Mutating a minibinder against a Curvibacter YdaS family helix-turn-helix protein

Target sequence: MNILDTAIQAEGGVGNLAKALGIGQSNVSNWRGRGIPRGWQTVLLDRYGPNKTQAADGKKRRARTQQTIGA

Starting binder, 90 residues: SIYEPYVRLMADFLAEAIGVDEEAVRRELLRRVEEAMRRGLDPADGFAEAASESLREVLERIEDPELRRSVSEQGRGMIAYAREKIRAAQ

Here is the predicted structure of the unmutated complex.
Amino acid sequence: MNILDTAIQAEGGVGNLAKALGIGQSNVSNWRGRGIPRGWQTVLLDRYGPNKTQAADGKKRRARTQQTIGA
Amino acid sequence: SIYEPYVRLMADFLAEAIGVDEEAVRRELLRRVEEAMRRGLDPADGFAEAASESLREVLERIEDPELRRSVSEQGRGMIAYAREKIRAAQ
């Protein structure tokens, strides 16, 4: 399962993912057919990739003291 | 620095959007972040201001309204993501 499908599943749908990322739903929909821009692929891997262990309900992520991508 | 990975991330997105060299975009974006910080902004706000300026310049080069809107929305989302990460780390 690719990272986009993982992200969609974690958030409960394309619309919910778009809201979580702060972009339009059409942007997410278009990624399926056109591919994910490299920068957004990095963001998706950070939030939903193998390095995370948290549920994607959003509560713990809003605390902002949890995980950071460092230099 | 805590913002350099996000400068690279944003520059990669912007450069891909208009088909230009990522290194040139990255260098200019980094310069803007450093200038904003010299004016007294913290790293998160400095990054957000600098990246917004670079995004605006990229958007001016996109003629297709649908593509411009798409890049604008994605660019603003990426800036918000990066700002939050930098703020959490600073």
């Amino acid at each position: 399962m690719n990272i986009l499908d993982t992200a969609i599943q974690a958030e409960g749908g394309v619309g919910n993912l778009a809201k979580a990322l702060g972009i339009g739903q059409s942007n997410v929909s278009n990624w399926r057919g056109r591919g994910i821009p490299r920068g957004w692929q990095t963001v998706l891997l950070d939030r939903y990739g193998p390095n995370k262990t948290q549920a994607a309900d959003g509560k713990k992520r809003r605390a902002r003291t949890q995980q950071t991508i460092g230099a | 620095s805590i913002y350099e990975p996000y400068v690279r991330l944003m520059a990669d997105f912007l450069a891909e959007a208009i088909g230009v060299d990522e290194e040139a975009v990255r260098r200019e974006l980094l310069r803007r972040v450093e200038e904003a910080m010299r004016r007294g902004l913290d790293p998160a706000d400095g990054f957000a201001e600098a990246a917004s300026e670079s995004l605006r310049e990229v958007l001016e080069r996109i003629e297709d309204p649908e593509l411009r809107r798409s890049v604008s929305e994605q660019g603003r989302g990426m800036i918000a993501y990066a700002r939050e990460k930098i703020r959490a780390a600073q």

The binder started with its first helix against target residues P37 through T42, and its fourth helix running from the target's N27 and W31, past W40, to V43, D46 and R47. All structures and binding outcomes here were computed, with no experiment behind them. Each variant was built on and compared with the best design so far, the parent, and mutations always refer to the binder.

The first variant was L9Q, at a first-helix leucine that packed on the target's G39 and T42. In silico, affinity declined relative to the parent. Glutamine lay against target T42 and V43, and binder D12 lost its salt bridge to target R38. A polar amide probably suited this patch less well than a hydrocarbon.

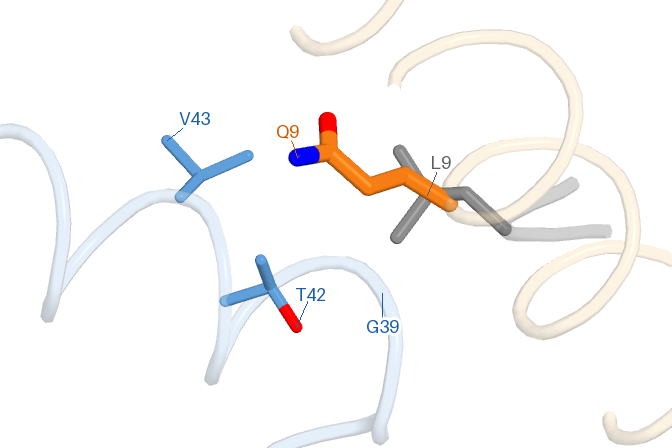
L9Q by target G39, T42 and V43, with the old side chain gray, the new one orange and target residues blue. In every panel, a dashed line is a polar contact in that particular model; only those that persist from model to model count as bonds in the text.

E16F replaced a first-helix glutamate that formed a salt bridge with target R38 and hydrogen bonded to its backbone. Predicted binding was worse than the parent's. Phenylalanine found no steady contact and the binder shifted, presumably because the ring could not replace those polar interactions.

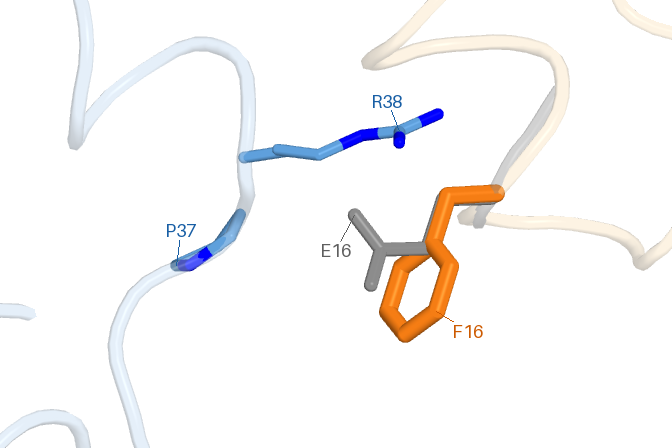
E16F near target P37 and R38.

L9V shortened the leucine resting on target G39 and T42. The model suggested higher affinity, and this became the parent. Valine touched the same residues, so contacts alone did not explain the gain, though a compact hydrophobe may have fitted more comfortably.

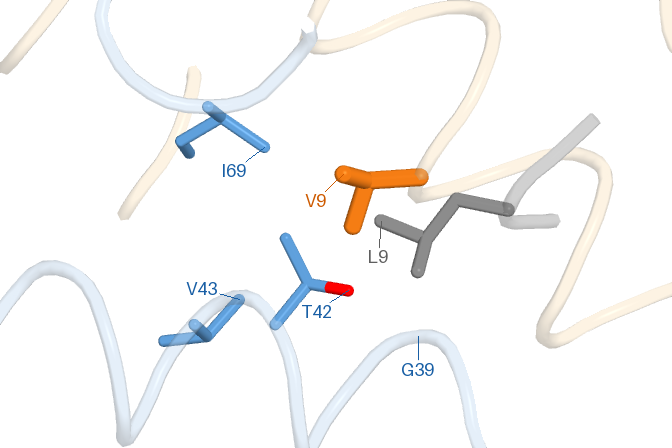
L9V with target G39, T42, V43 and I69.

V9L restored that leucine, alongside Q74N in the fourth helix. Q74 had packed on target N27, W31 and W40, hydrogen bonding to W31 and, through backbone, to W40. Computed affinity fell sharply, and the binder could not be placed reliably. Since this was simply the starting design plus Q74N, the shorter amide was implicated, perhaps for lack of reach.

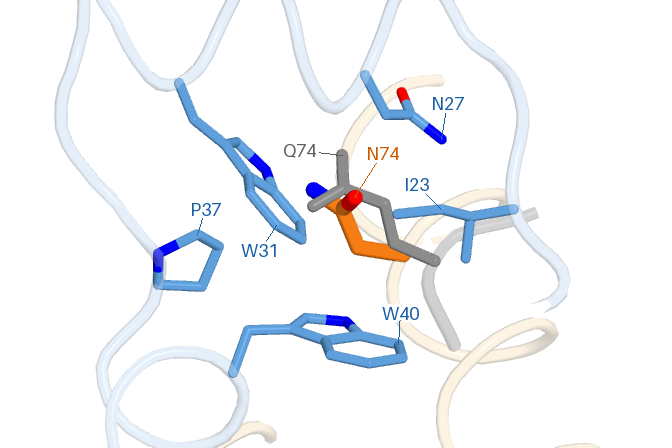
Q74N among target I23, N27, W31, P37 and W40.

I2L changed a loop residue without steady target contact, while E16H replaced the glutamate bonded to target R38's backbone. Binding was predicted to be far worse. L2 stayed off the target and H16 only grazed R38, so the missing hydrogen bond was a plausible contributor.

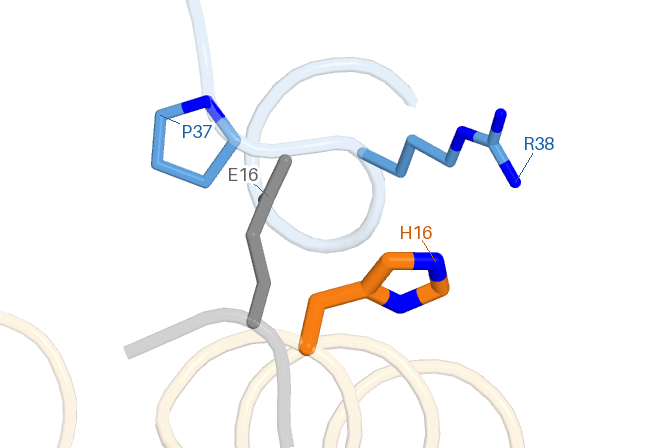
E16H near target P37 and R38.

V9S and E16D altered the valine on target G39 and T42 and the glutamate at target R38. The model put affinity below the parent's. Serine scarcely reached its neighbors and aspartate held no steady contact, suggesting that both were too short.

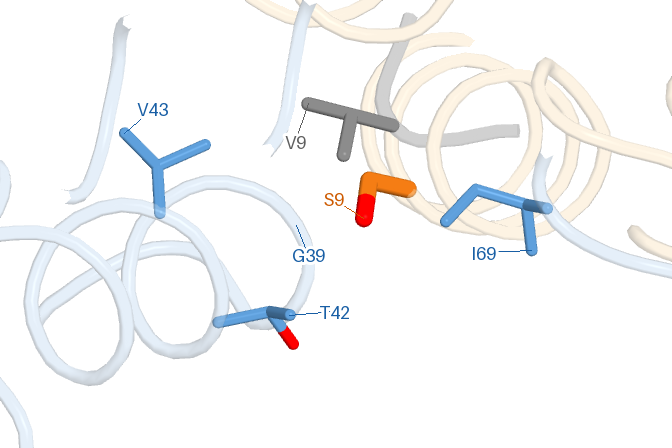
V9S with target G39, T42, V43 and I69.

Y6H and F13G changed two first-helix aromatics, Y6 on target I69 and F13 on target P37 and W40. In silico, affinity dropped steeply. H6 lost contact, G13 merely brushed target G39, and binder Q74 lost its backbone hydrogen bond to target W40. Removing the phenyl ring likely left a hydrophobic gap, though Y6H may have contributed.

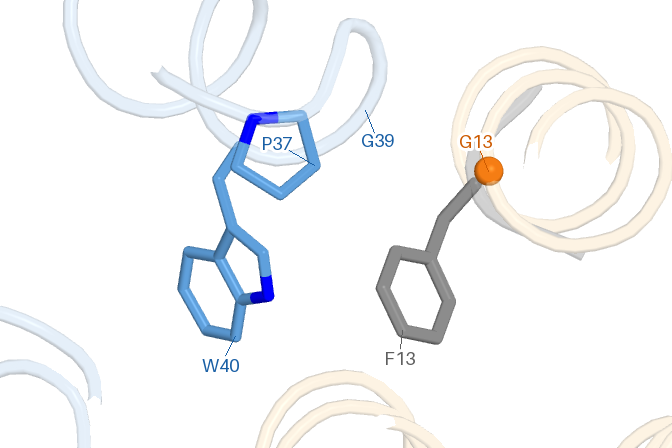
F13G beside target P37, G39 and W40.

F13R alone replaced the ring against target P37 and W40. Predicted binding was much worse, with no dependable pose. A flexible, charged side chain was probably a poor match for these largely nonpolar rings.

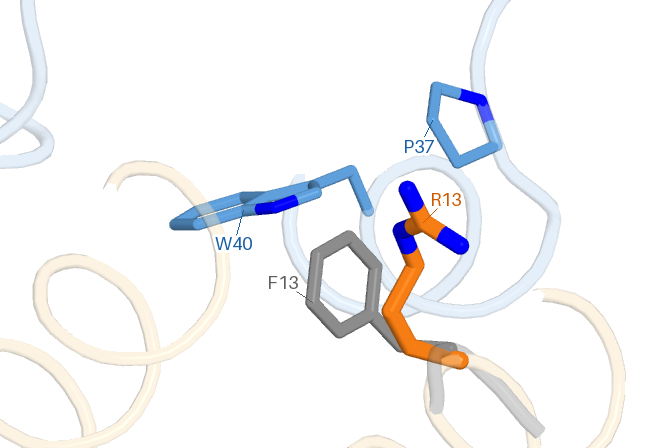
F13R with target P37 and W40.

R8M, at a first-helix position without steady target contact, came with E16D at the glutamate bonded to target R38. The model suggested far lower affinity. Neither new residue engaged the target. Aspartate again seemed too short, but the contacts did not explain why this pair fared worse than V9S with E16D.

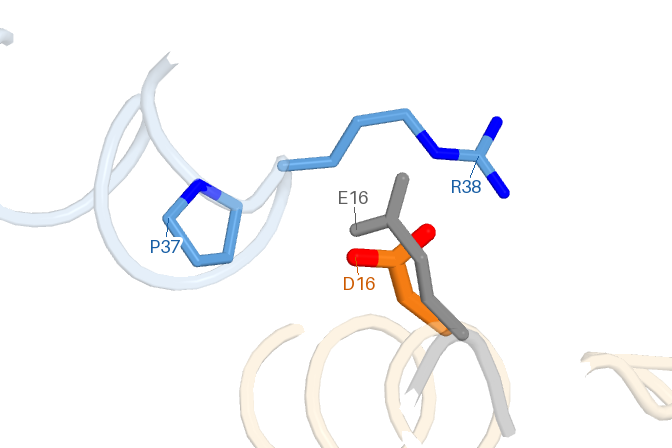
E16D near target P37 and R38.

Q74F and Y81L replaced the glutamine among target N27, W31 and W40 and a fourth-helix tyrosine that packed on target V43 and hydrogen bonded to D46. Computed affinity declined greatly, and no convincing complex emerged. Both mutations removed hydrogen-bonding groups, so either could have been responsible.

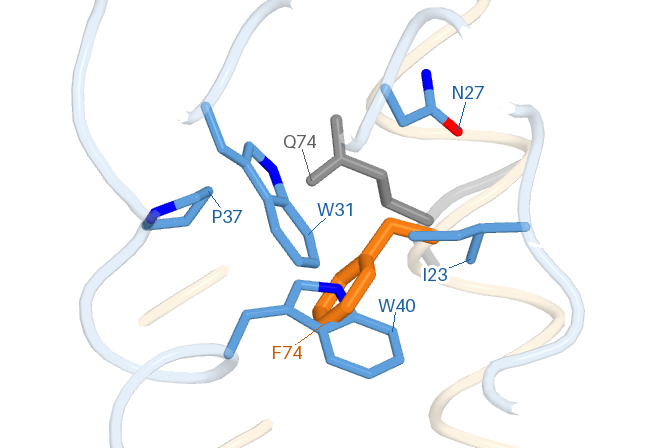
Q74F overlaid on the parent's pose, with target I23, N27, W31, P37 and W40.

F13W enlarged the ring on target P37 and W40, and K85H replaced a fourth-helix lysine that now only skimmed target D46. Binding was modelled as far worse, with the binder's placement uncertain. Tryptophan may have been too bulky, although its effect was not isolated.

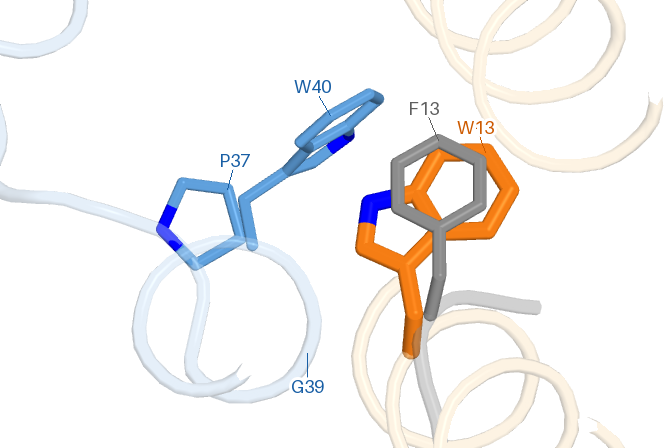
F13W with target P37, G39 and W40.

S52T changed a third-helix serine with no steady target contact, and M78I a fourth-helix methionine on target G39 and W40. The model suggested improved affinity, and both were carried forward. T52 stayed off the interface, I78 packed on W40, and binder Q74 gained a hydrogen bond to target N27. The stiffer isoleucine may have seated the helix better, but the credit could not be divided.

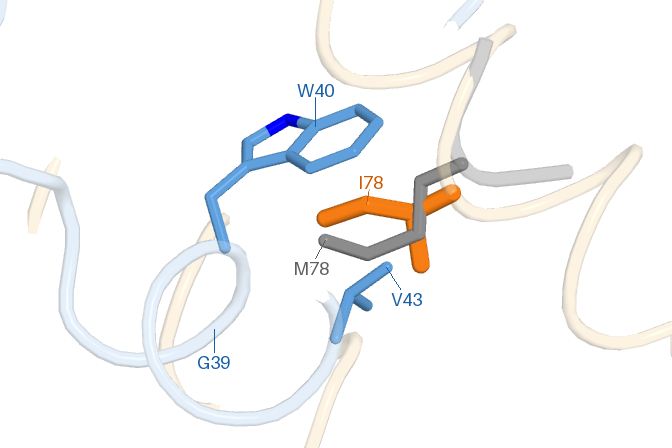
M78I with target G39, W40 and V43.

E73Q and Q74D exchanged charge between fourth-helix neighbors. E73 had hydrogen bonded to target N27 and the G24 backbone, while Q74 bonded to target N27, W31 and W40. In silico, affinity fell far below the parent's. D74 kept its hydrogen bonds, but Q73 hardly touched N27. The binder shifted, with P5 and Y6 leaving target I69 and F13 leaving target W40, although E16 now packed on target R38. The charge was probably better placed at 73 than beside the tryptophans.

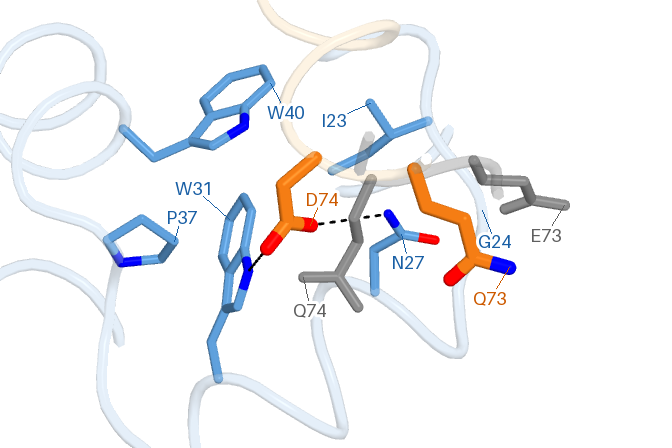
E73Q and Q74D with target I23, G24, N27, W31, P37 and W40.

Y81F removed the hydroxyl bonded to target D46, and K85E reversed a charge lightly touching target D46 and T53. Predicted binding was much worse. F81 still packed on target V43 and R47 but lacked the hydrogen bond, while E85 only grazed target R64. Losing that bond and placing an acid near D46 could both have hurt.

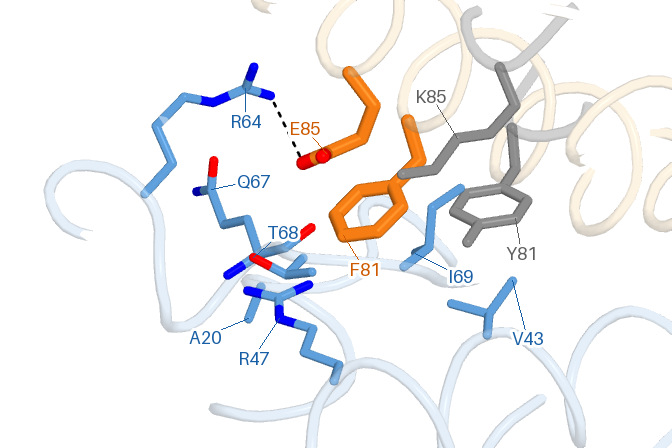
Y81F and K85E with target A20, V43, R47, R64, Q67, T68 and I69.

S70H replaced a fourth-helix serine hydrogen bonded to target N27. The model suggested lower affinity. Histidine packed on N27 and bonded to target S26 and N30, so extra contacts did not bring a better outcome. The small serine's direct bond may have suited this spot better.

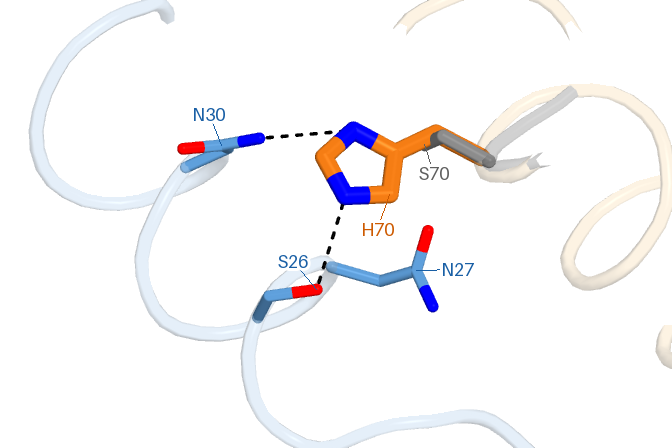
S70H with target S26, N27 and N30.

Y6F changed the tyrosine on target I69, and G77P a fourth-helix glycine in faint contact with target L21, I23 and W40. Computed affinity declined. F6 lost contact and P77 packed on target G22, I23 and W40. However, binder S70 and E73 lost their bonds to target N27, and Q74 stopped packing on W40. Proline may have distorted the helix carrying them.

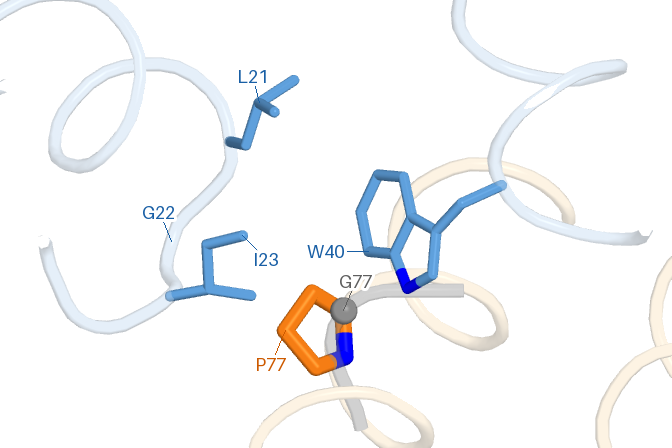
G77P with target L21, G22, I23 and W40.

S70K and Y81R replaced the serine bonded to target N27 and the tyrosine contacting target V43, R47 and D46. Binding was predicted to be far worse, and no trustworthy pose was found. Lysine may have crowded N27, or the arginine may have been repelled by R47.

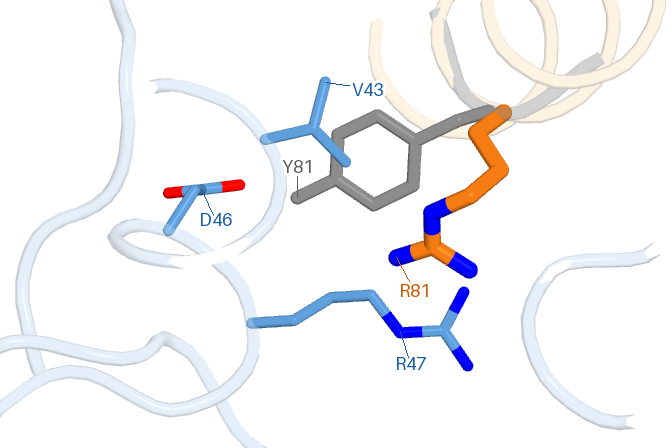
Y81R overlaid on the parent's pose, with target V43, D46 and R47.

E73D shortened the acid bonded to target G24 and N27, while A80R changed a fourth-helix alanine without steady target contact. The model suggested higher affinity, and the pair was kept. D73 retained those bonds and added packing on target I23, and R80 hydrogen bonded to the target's G22 backbone. Together they apparently held this target loop more closely.

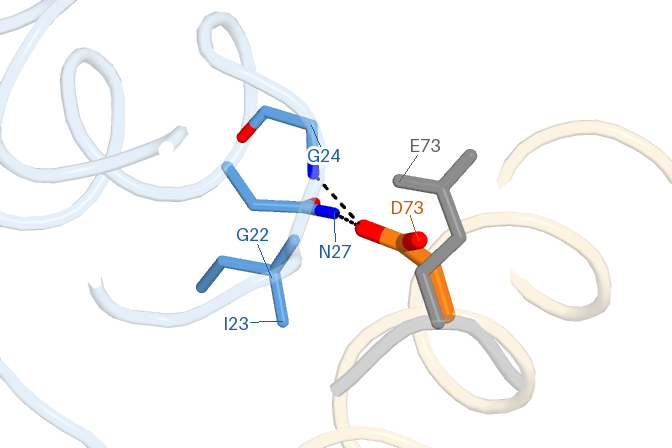
E73D with target G22, I23, G24 and N27.

F13L and G77A changed the ring on target P37 and W40 and the glycine near target L21, I23 and W40. In silico, affinity dropped sharply. L13 made no steady contact, while A77 packed on W40. Binder D12 gained contacts with target G39 and Q74 a bond to W40, but E16 lost target R38 and D73 lost target I23 and G24. Leucine may have been too small, or the added methyl may have pushed the helix away.

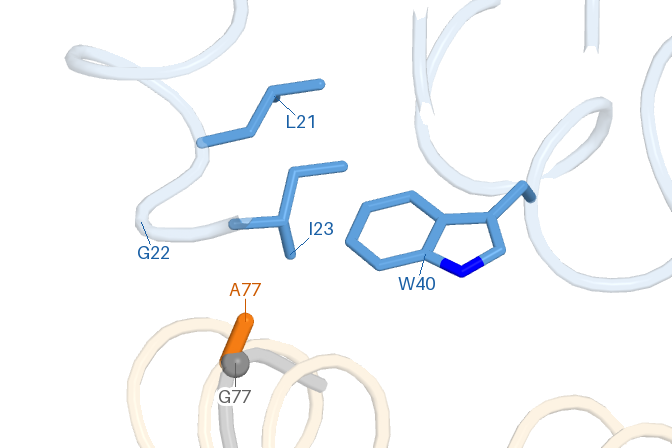
G77A with target L21, G22, I23 and W40, the old binder overlaid on the new pose.

The best design carried L9V, S52T, E73D, M78I and A80R. It was predicted to bind far better than the starting design, with a confidently modelled interface.

Final binder: SIYEPYVRVMADFLAEAIGVDEEAVRRELLRRVEEAMRRGLDPADGFAEAATESLREVLERIEDPELRRSVSDQGRGIIRYAREKIRAAQ

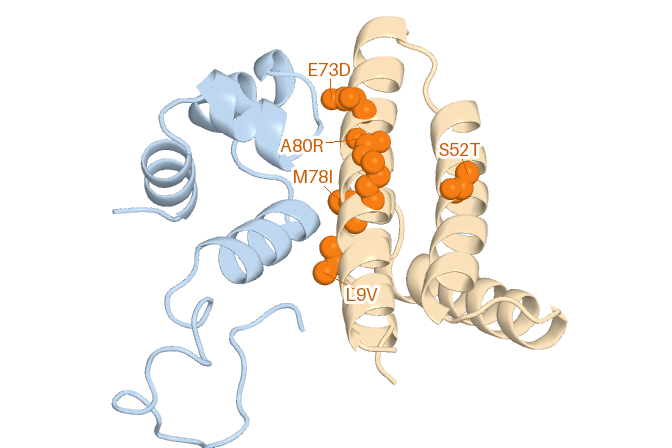
The final complex, target pale blue and binder pale orange, with mutated side chains as orange spheres.

For this target, the predictions favor nonpolar packing around its P37 to T42 stretch, with a compact valine at binder position 9, phenylalanine at 13 and isoleucine at 78. They favor polar side chains of the appropriate length around that patch: E16 reaching target R38's backbone, S70 at target N27, Q74 between target N27, W31 and W40, and Y81 packing on target V43 while bonding to D46. D73 and R80 were favored as a pair along the target's G22 to G24 loop.

The predictions argue against polar residues at binder position 9, replacing F13 or E16, shortening Q74, enlarging S70 or G77, and removing Y81's hydroxyl. The cautions about G77 and Y81 are less certain, because those positions were only mutated alongside others.